Researcher: The target is GrlR, a negative regulator of type III secretion from Variovorax: MKNGIYESTFTTNVGNLGKGTILINRNLFVGADALHFYRGEIDRSDGELNVLMEVTRHNFAADSPLGRDPIFTLNWSGTSLGNETFKLSCEPAGSGVRIYASGTLLKAFE

The starting antibody Fv, with each chain numbered sequentially, is: VH: QITLKESGPTLVKPTQTLTLTCTVSGFSLTSYAVNWIRQPPGKALEWLGVIYINGRAYYNAAFMSRLTITKDNSKNQVVLTMNNMDPVDTATYYCARLYPTSFPDIIDYWGQGTLVTVSS VL: DIQMTQSPSSLSASVGDRVTITCKASQDVWDVLAWYQQKPGKAPKLLIYDSTKRFTGVPDRFSGSGYGTDFTFTISSLQPEDIATYFCQQSFRLPYTFGQGTKLEIK

Predicted structure:
């Protein structure tokens, strides 16, 4: 996975959630969408990705698909597809919703 | 041992309501979601709906107006209710468990199925 | 809804033959695809999940491949007990949908 700016598309098995922008540098990332900030860590092993993400809601004027606390944590797992794409999923505990995130590099840092 | 067993009437008249109960064993409904799927004789499987661990249910839009799925975690039971039955609803009805992964949803264990015939 | 189309609808093969069945999704389902075996009068059994991974206890003669919209299921050396209908299923988006099935017979 190259360091850089990614566009991430979020969807569920029940519908689309929208898009966010994520900055990845080594094992750390930050990002945002219209409703949330993200930050966290990426653990890489043999093309496998494990991601610990803290989510902070910044926009309460619209309903969040998750309908959750202002701050919570998501655990993602998945793969990078080449150096410029990723596919991740998570099932937030007790939610009944599986979330899929696909990312594509917009701009490398180097 | 993971089991799911469907029970209920095998013959229903047109316009009547079908109620089927899925009794599960070897796993908890607080940890696993359960689907209902049917197979008309000689035809493809049709997914009817799912109830997740938090009690939220989702339905196939083709059946949504007449379909309800509920559960009782303490009784290990998931209940399918389908209103206004028609002869085209004749099928074998299965309940089935979702595999507990963070990626992706997989239907891993199926009940034996129960044939429901809808006729006068 | 995502339509799943299998090919062929039926086939006959001899014991020891390599058998290949294909499944095409109408939309990208990533690798979120499973293959099932259903014998007459029995419930389906999961064979392959995530396009390529064998479920617990499944013999290694069963394999899967594919990503996106085009998927392949293979039996490397057909055995007499493999007589069944085989079908794919996507679980990327509700409603979950199934291929129409491929009936496999032994010559």
């Amino acid at each position: 996975m190259k360091n850089g700016i990614y566009e991430s598309t979020f969807t569920t098995n029940v519908g689309n959630l929208g898009k966010g922008t994520i900055l990845i540098n080594r094992n750390l990332f930050v990002g945002a969408d219209a409703l949330h900030f993200y930050r966290g860590e990426i653990d890489r092993s043999d093309g496998e990705l494990n991601v610990l993400m803290e989510v902070t809601r910044h926009n309460f004027a619209a309903d969040s698909p998750l309908g959750r606390d202002p701050i919570f944590t998501l655990n993602w797992s998945g793969t990078s597809l080449g150096n410029e794409t990723f596919k991740l999923s998570c099932e937030p505990a007790g939610s009944g919703v599986r979330i899929y995130a696909s990312g594509t590099l917009l701009k490398a840092f180097e | 041992q993971i089991t799911l067993k469907e029970s209920g009437p095998t013959l229903v008249k047109p316009t009547q309501t079908l109620t089927l109960t899925c009794t599960v064993s070897g796993f908890s409904l607080t940890s696993y979601a359960v689907n209902w799927i049917r197979q008309p004789p000689g035809k493809a499987l049709e997914w009817l709906g799912v109830i997740y661990i938090n009690g939220r249910a989702y339905y196939n839009a083709a059946f949504m107006s007449r379909l309800t799925i509920t559960k009782d975690n303490s009784k290990n039971q998931v209940v399918l209710t389908m209103n206004n039955m028609d002869p085209v609803d004749t099928a074998t009805y299965y309940c089935a468990r979702l595999y507990p992964t963070s990626f992706p949803d997989i239907i891993d264990y199926w009940g034996q199925g129960t044939l429901v015939t809808v006729s006068s | 809804d995502i339509q799943m189309t299998q090919s062929p609808s039926s086939l006959s093969a001899s014991v020891g033959d390599r058998v290949t069945i294909t499944c095409k999704a109408s939309q990208d389902v990533w690798d979120v695809l499973a293959w099932y075996q259903q014998k007459p009068g029995k419930a389906p059994k999961l064979l392959i999940y995530d396009s390529t991974k064998r479920f617990t206890g499944v013999p290694d003669r069963f394999s899967g491949s594919g990503y996106g919209t085009d998927f392949t299921f293979t039996i490397s050396s057909l055995q007499p007990e493999d007589i069944a209908t085989y079908f794919c299923q996507q679980s990327f988006r509700l409603p979950y949908t199934f291929g129409q099935g491929t009936k496999l017979e032994i010559k």

Modeller: All structures and binding effects here are computed predictions, not measurements.

Researcher: The first step makes heavy P104D in CDR-H3 and light R93E in CDR-L3. The starting template has no reliable pose, so their original contacts are unknown. Is predicted binding up, down or flat?

Modeller: Down. The variant has no reliable pose either, so contacts cannot explain the drop.

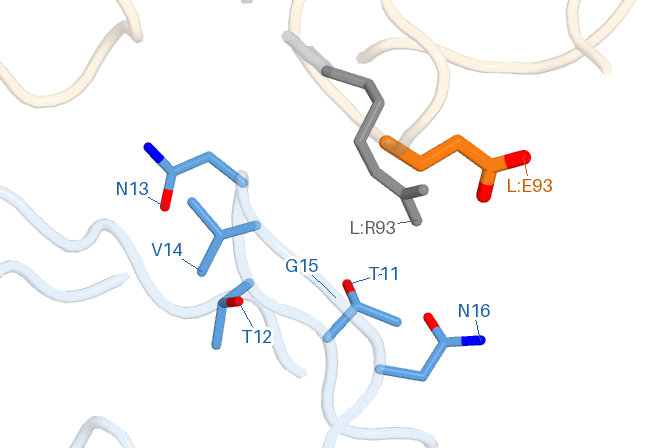
Light R93E with target T11 through N16, showing the old side chain in gray, the new in orange and the target's residues in blue. Here and below, any dashes link polar atoms that lie close in one sampled model; the text follows the consensus of the predictions, so the two can differ.

Researcher: Does light L94F, in CDR-L3 and also without known contacts, compromise binding?

Modeller: No, it's a predicted improvement, and becomes the template. A credible pose appears, with light F94 against target N13 and V14 and a backbone-to-backbone hydrogen bond to N13. The larger ring probably helps seat the loop.

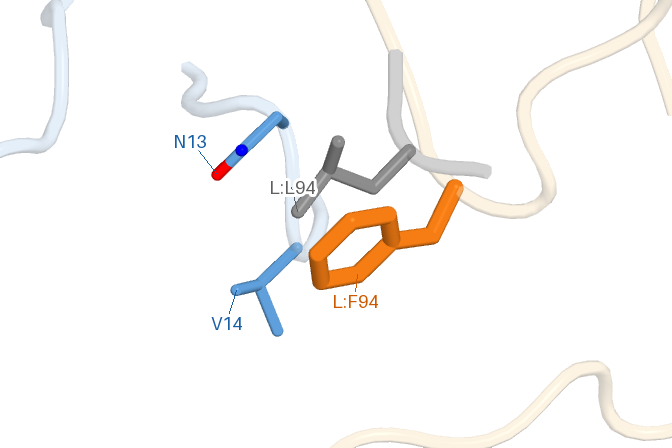
Light L94F with target N13 and V14.

Researcher: Heavy Y58 in CDR-H2 rests on target V14. Heavy F103 in CDR-H3 contacts target C90, E91 and R98, with a backbone hydrogen bond to R98. Is heavy Y58F plus F103S an improvement?

Modeller: Yes, a predicted improvement, and both carry forward. Heavy F58 now reaches target G96 and V97 too, while heavy S103 keeps only the hydrogen bond. Losing tyrosine's hydroxyl may suit that nonpolar patch, but neither edit is isolated.

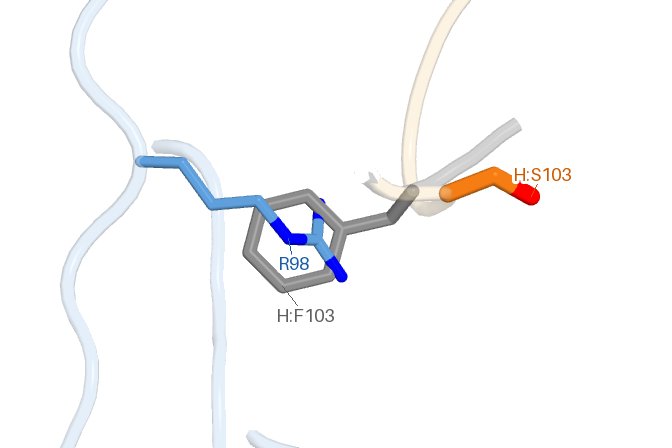
Heavy F103S, superimposed, with target R98.

Researcher: Heavy Y52 in CDR-H2 lies against target G96 and hydrogen-bonds to its backbone. Light D28 in CDR-L1 forms a salt bridge with target K87. What would you expect from heavy Y52E with light D28L?

Modeller: Expect much weaker binding, likely. The complex no longer has a trustworthy pose. Replacing a packed ring with a carboxylate may be costly, though the salt-bridging side chain goes too.

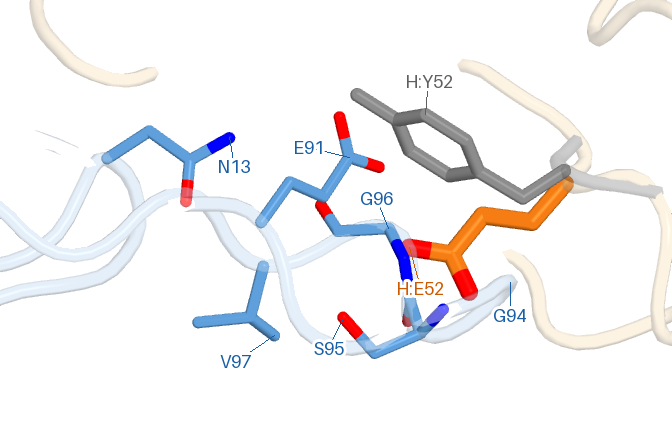
Heavy Y52E, superimposed, with target N13, E91 and G94 through V97.

Researcher: Light V32 in CDR-L1 touches target Y100. Evaluate light V32I against the template.

Modeller: It probably matches the template in predicted binding, so valine stays. Isoleucine still meets target Y100. Light F92 gains a backbone hydrogen bond to that tyrosine while light R93 loses its bond to target T11, perhaps an even trade.

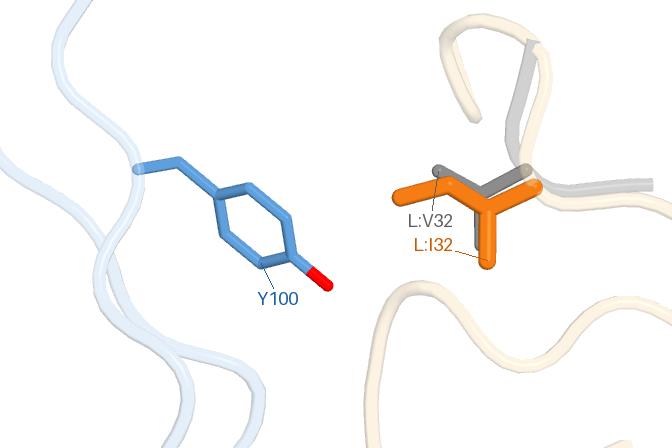
Light V32I with target Y100.

Researcher: Light W30 in CDR-L1 spans target K87, L88, Y100 and A101. With light W30I, is predicted binding up, down or flat?

Modeller: Down, sharply. Isoleucine reaches only target Y100, and light D28 loses its salt bridge. This strand surface seems to need tryptophan's broad, flat ring.

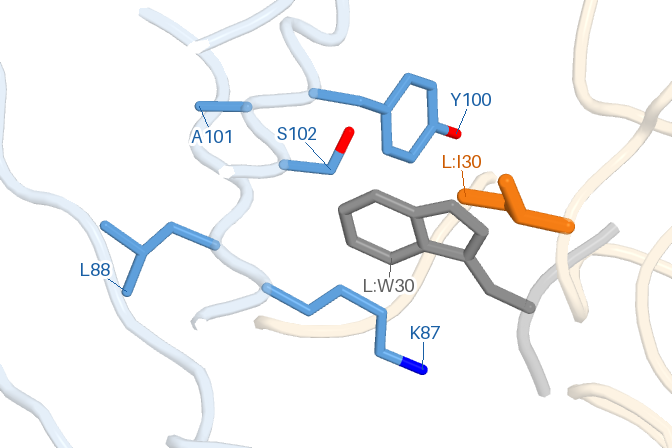
Light W30I with target K87, L88, Y100, A101 and S102.

Researcher: Heavy R56 in CDR-H2 grazes target S95 and V97. Does heavy R56K compromise binding?

Modeller: No, it's predicted to match the template, which stays. Lysine finds no lasting contact, but arginine probably contributes little to begin with.

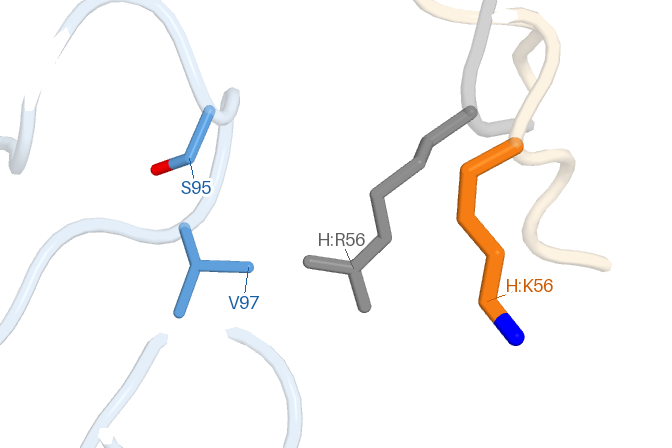
Heavy R56K with target S95 and V97.

Researcher: Heavy S103 has its backbone bond to target R98, and light F94 holds target N13 and V14. Is reverting both, heavy S103F and light F94L, an improvement?

Modeller: No, a large predicted regression, and the pose becomes uncertain. Losing light F94 is the likelier cause, since that residue first brings a credible pose, but the edits come together.

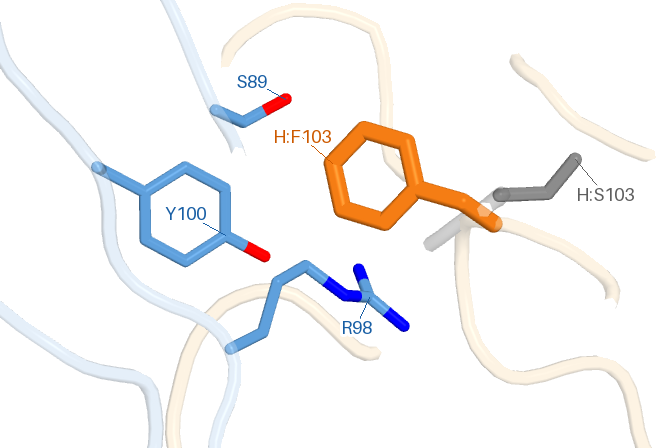
Heavy S103F with target S89, R98 and Y100.

Researcher: Heavy T101 in CDR-H3 brushes target E91, and light F92 in CDR-L3 sits against target Y100. What would you expect from heavy T101A with light F92D?

Modeller: Expect far weaker binding, with no dependable pose. Burying aspartate against an aromatic ring is plausibly unfavorable, although the heavy edit may contribute.

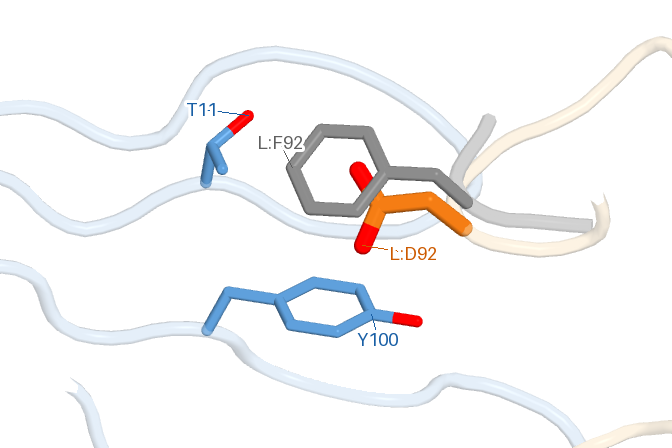
Light F92D, superimposed, with target T11 and Y100.

Researcher: Heavy N54 in CDR-H2 skims target G94 and S95, while light D28 pairs with target K87. Evaluate heavy N54Y with light D28E.

Modeller: Predicted binding probably matches the template's, and neither edit is kept. The tyrosine leans on target G94, and glutamate preserves the salt bridge. Both sites apparently accept a larger side chain without a net benefit.

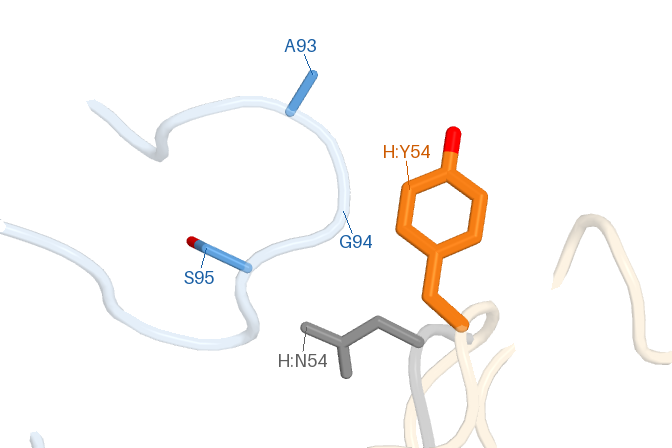
Heavy N54Y with target A93, G94 and S95.

Researcher: Heavy P104 now rests against target R98. With heavy P104S, is predicted binding up, down or flat?

Modeller: Up, giving a new template. Heavy S104 and T101 gain backbone hydrogen bonds to target R98, and heavy S103 gains one to target S89. Removing proline's constraint probably lets CDR-H3 fit the surface better. Aspartate here fares worse in the first step, but alongside another edit and on a different template.

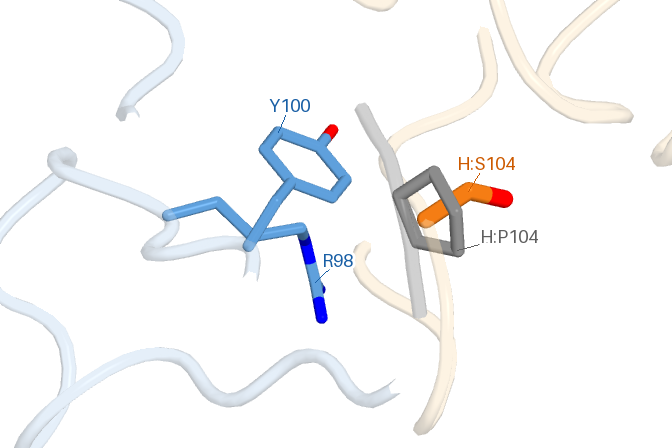
Heavy P104S with target R98 and Y100.

Researcher: Heavy R56 just reaches target V97, and light D28 still pairs with target K87. Does heavy R56K with light D28L compromise binding?

Modeller: No, the prediction matches the template, which is unchanged. Lysine grazes target S95, leucine has no consistent partner, and light V32 gains contact with target Y100. The salt bridge looks dispensable, which points toward heavy Y52E as the cause of the earlier loss.

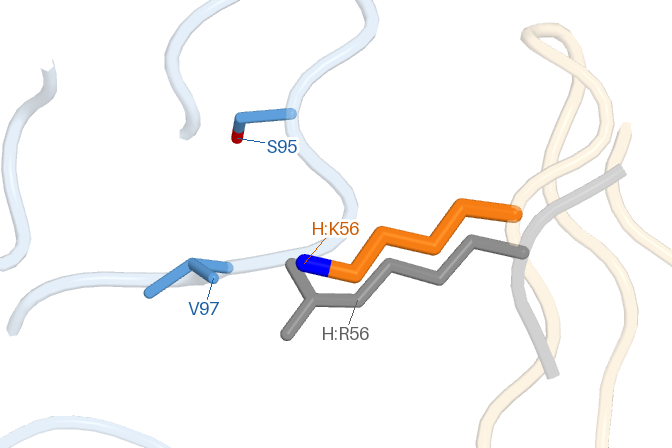
Heavy R56K with target S95 and V97.

Researcher: Heavy S103 has a backbone bond to target S89, and light F92 contacts target T11 and Y100. Is heavy S103F with light F92I an improvement?

Modeller: Yes, a predicted improvement, and both enter the template. Heavy F103 covers target K87, L88, S89 and Y100, with backbone bonds to S89 and R98. Light I92 keeps its predecessor's contacts, and light D31 gains a salt bridge to target K87, though heavy S102 and S104 lose their bonds to target R98. The restored ring occupies a different patch than before, perhaps made accessible by heavy S104, but neither edit can take sole credit.

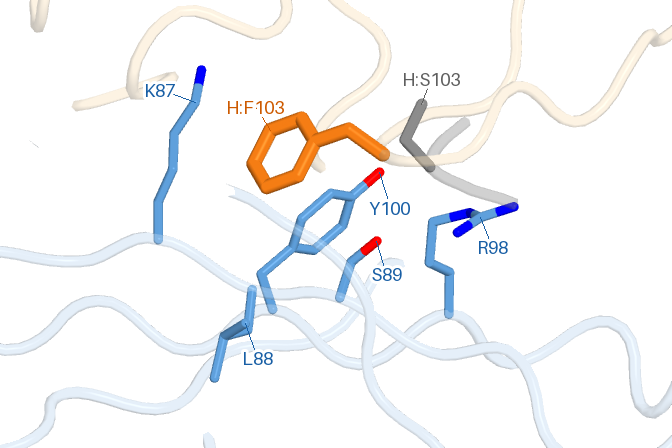
Heavy S103F with target K87, L88, S89, R98 and Y100.

Researcher: In CDR-H3, heavy P100 lightly contacts target R98, and heavy S104 brushes target R98 and Y100. What would you expect from heavy P100S plus S104P?

Modeller: Expect much weaker binding, likely. Both new residues make only glancing contacts, while heavy F103 loses target L88 and light V32 loses target Y100. Moving the proline probably reshapes the loop.

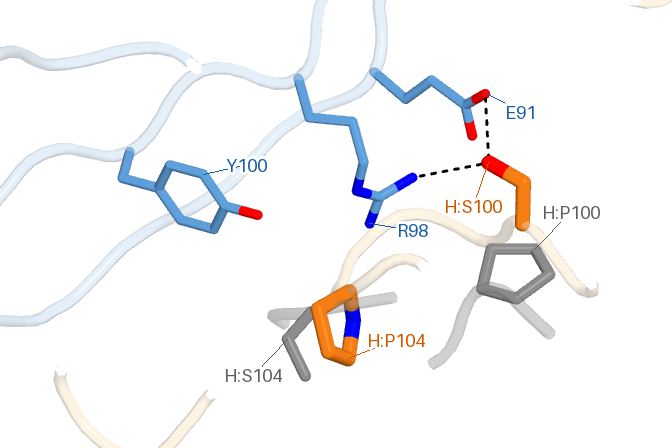
Heavy P100S and S104P with target E91, R98 and Y100.

Researcher: Heavy S102 in CDR-H3 has backbone bonds to target S77 and S89, and light I92 touches target T11 and Y100. Evaluate heavy S102T with light I92V.

Modeller: It probably underperforms the template in predicted binding. Threonine loses the bond to target S77, and the shorter valine no longer reaches target T11. Either loss could be responsible.

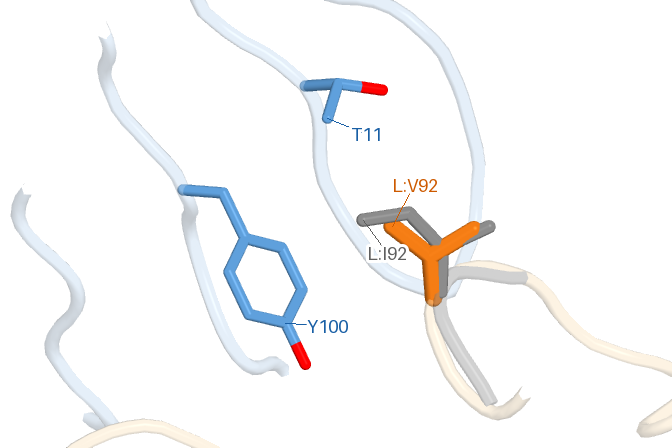
Light I92V with target T11 and Y100.

Researcher: Heavy S104 only skims target R98 and Y100. With heavy S104P alone, is predicted binding up, down or flat?

Modeller: Down, by a lot. Proline settles against target Y100, but heavy F103 loses its contact with target L88 and its bond to target S89. Proline alone suffices for a large loss, probably by constraining the backbone that positions its neighbor.

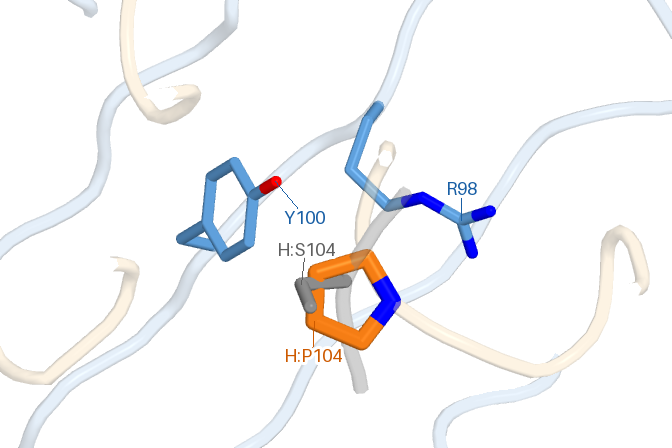
Heavy S104P with target R98 and Y100.

Researcher: Light D31 in CDR-L1 forms a salt bridge with target K87. Does light D31S compromise binding?

Modeller: No, it's predicted to match the template, so aspartate stays. Serine has no stable contact, and heavy-chain contacts shift, with both gains and losses. This bridge also seems to add little.

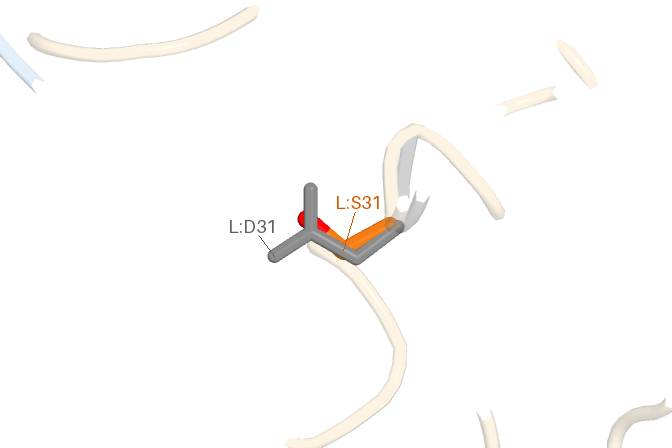
Light D31S, superimposed, with no target residue near enough to draw.

Researcher: Heavy S104 grazes target R98 and Y100, while light F94 lies on target N13 and V14 with its backbone bond to N13. Is heavy S104P with light F94L an improvement?

Modeller: No, a large predicted regression, leaving no convincing pose. It undoes two individually favorable edits, probably unsettling both CDR3 loops.

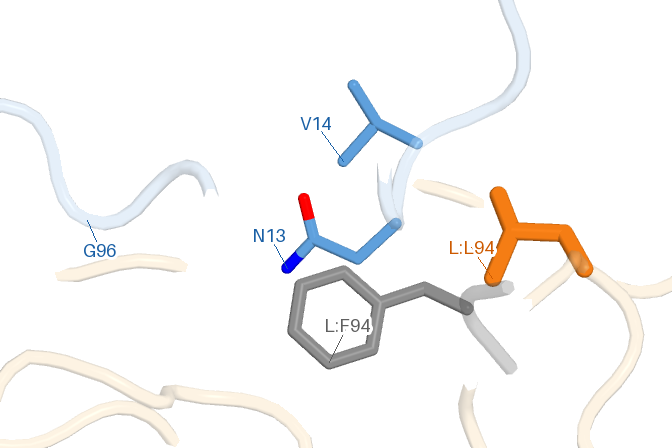
Light F94L with target N13, V14 and G96.

Researcher: Which design is best overall?

Modeller: The template from step thirteen, predicted to bind far better than the start, with a confidently modelled interface. It carries heavy Y58F and P104S and light F92I and L94F, with heavy F103 restored: VH: QITLKESGPTLVKPTQTLTLTCTVSGFSLTSYAVNWIRQPPGKALEWLGVIYINGRAFYNAAFMSRLTITKDNSKNQVVLTMNNMDPVDTATYYCARLYPTSFSDIIDYWGQGTLVTVSS VL: DIQMTQSPSSLSASVGDRVTITCKASQDVWDVLAWYQQKPGKAPKLLIYDSTKRFTGVPDRFSGSGYGTDFTFTISSLQPEDIATYFCQQSIRFPYTFGQGTKLEIK

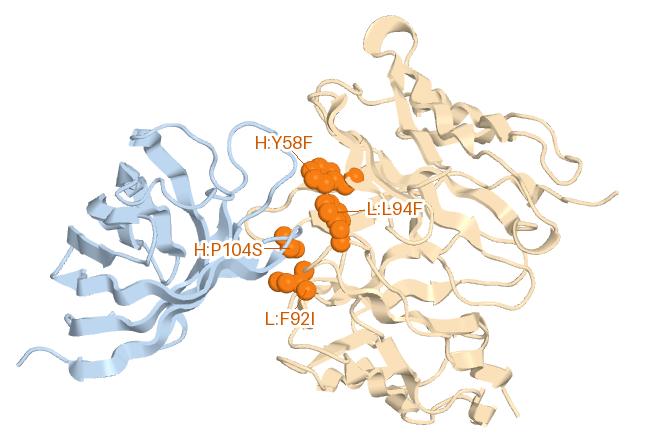
The whole final complex, with the target pale blue, the binder pale orange and side chains that differ from the start as orange spheres.

Researcher: What does this target want from a binder?

Modeller: The predictions favor broad aromatics, light W30 and heavy F103, on the strands around target Y100, supported by a nonpolar side chain at light 92 long enough to reach target T11. They also favor rings on the target's loops: light F94 at target N13 and V14, and heavy Y52 and F58 at target G96. Serine at heavy 104 appears to let CDR-H3 place its backbone hydrogen bonds.

Light R93 hydrogen-bonds to target T11, T12 and N16, and heavy D105 forms a salt bridge with target R98, though no step isolates either. The individual bridges to target K87 look optional. The predictions argue against proline at heavy 104 and smaller aliphatic residues at light 30 or 94, and, less certainly because the edits are paired, against acidic residues at heavy 52 or light 92.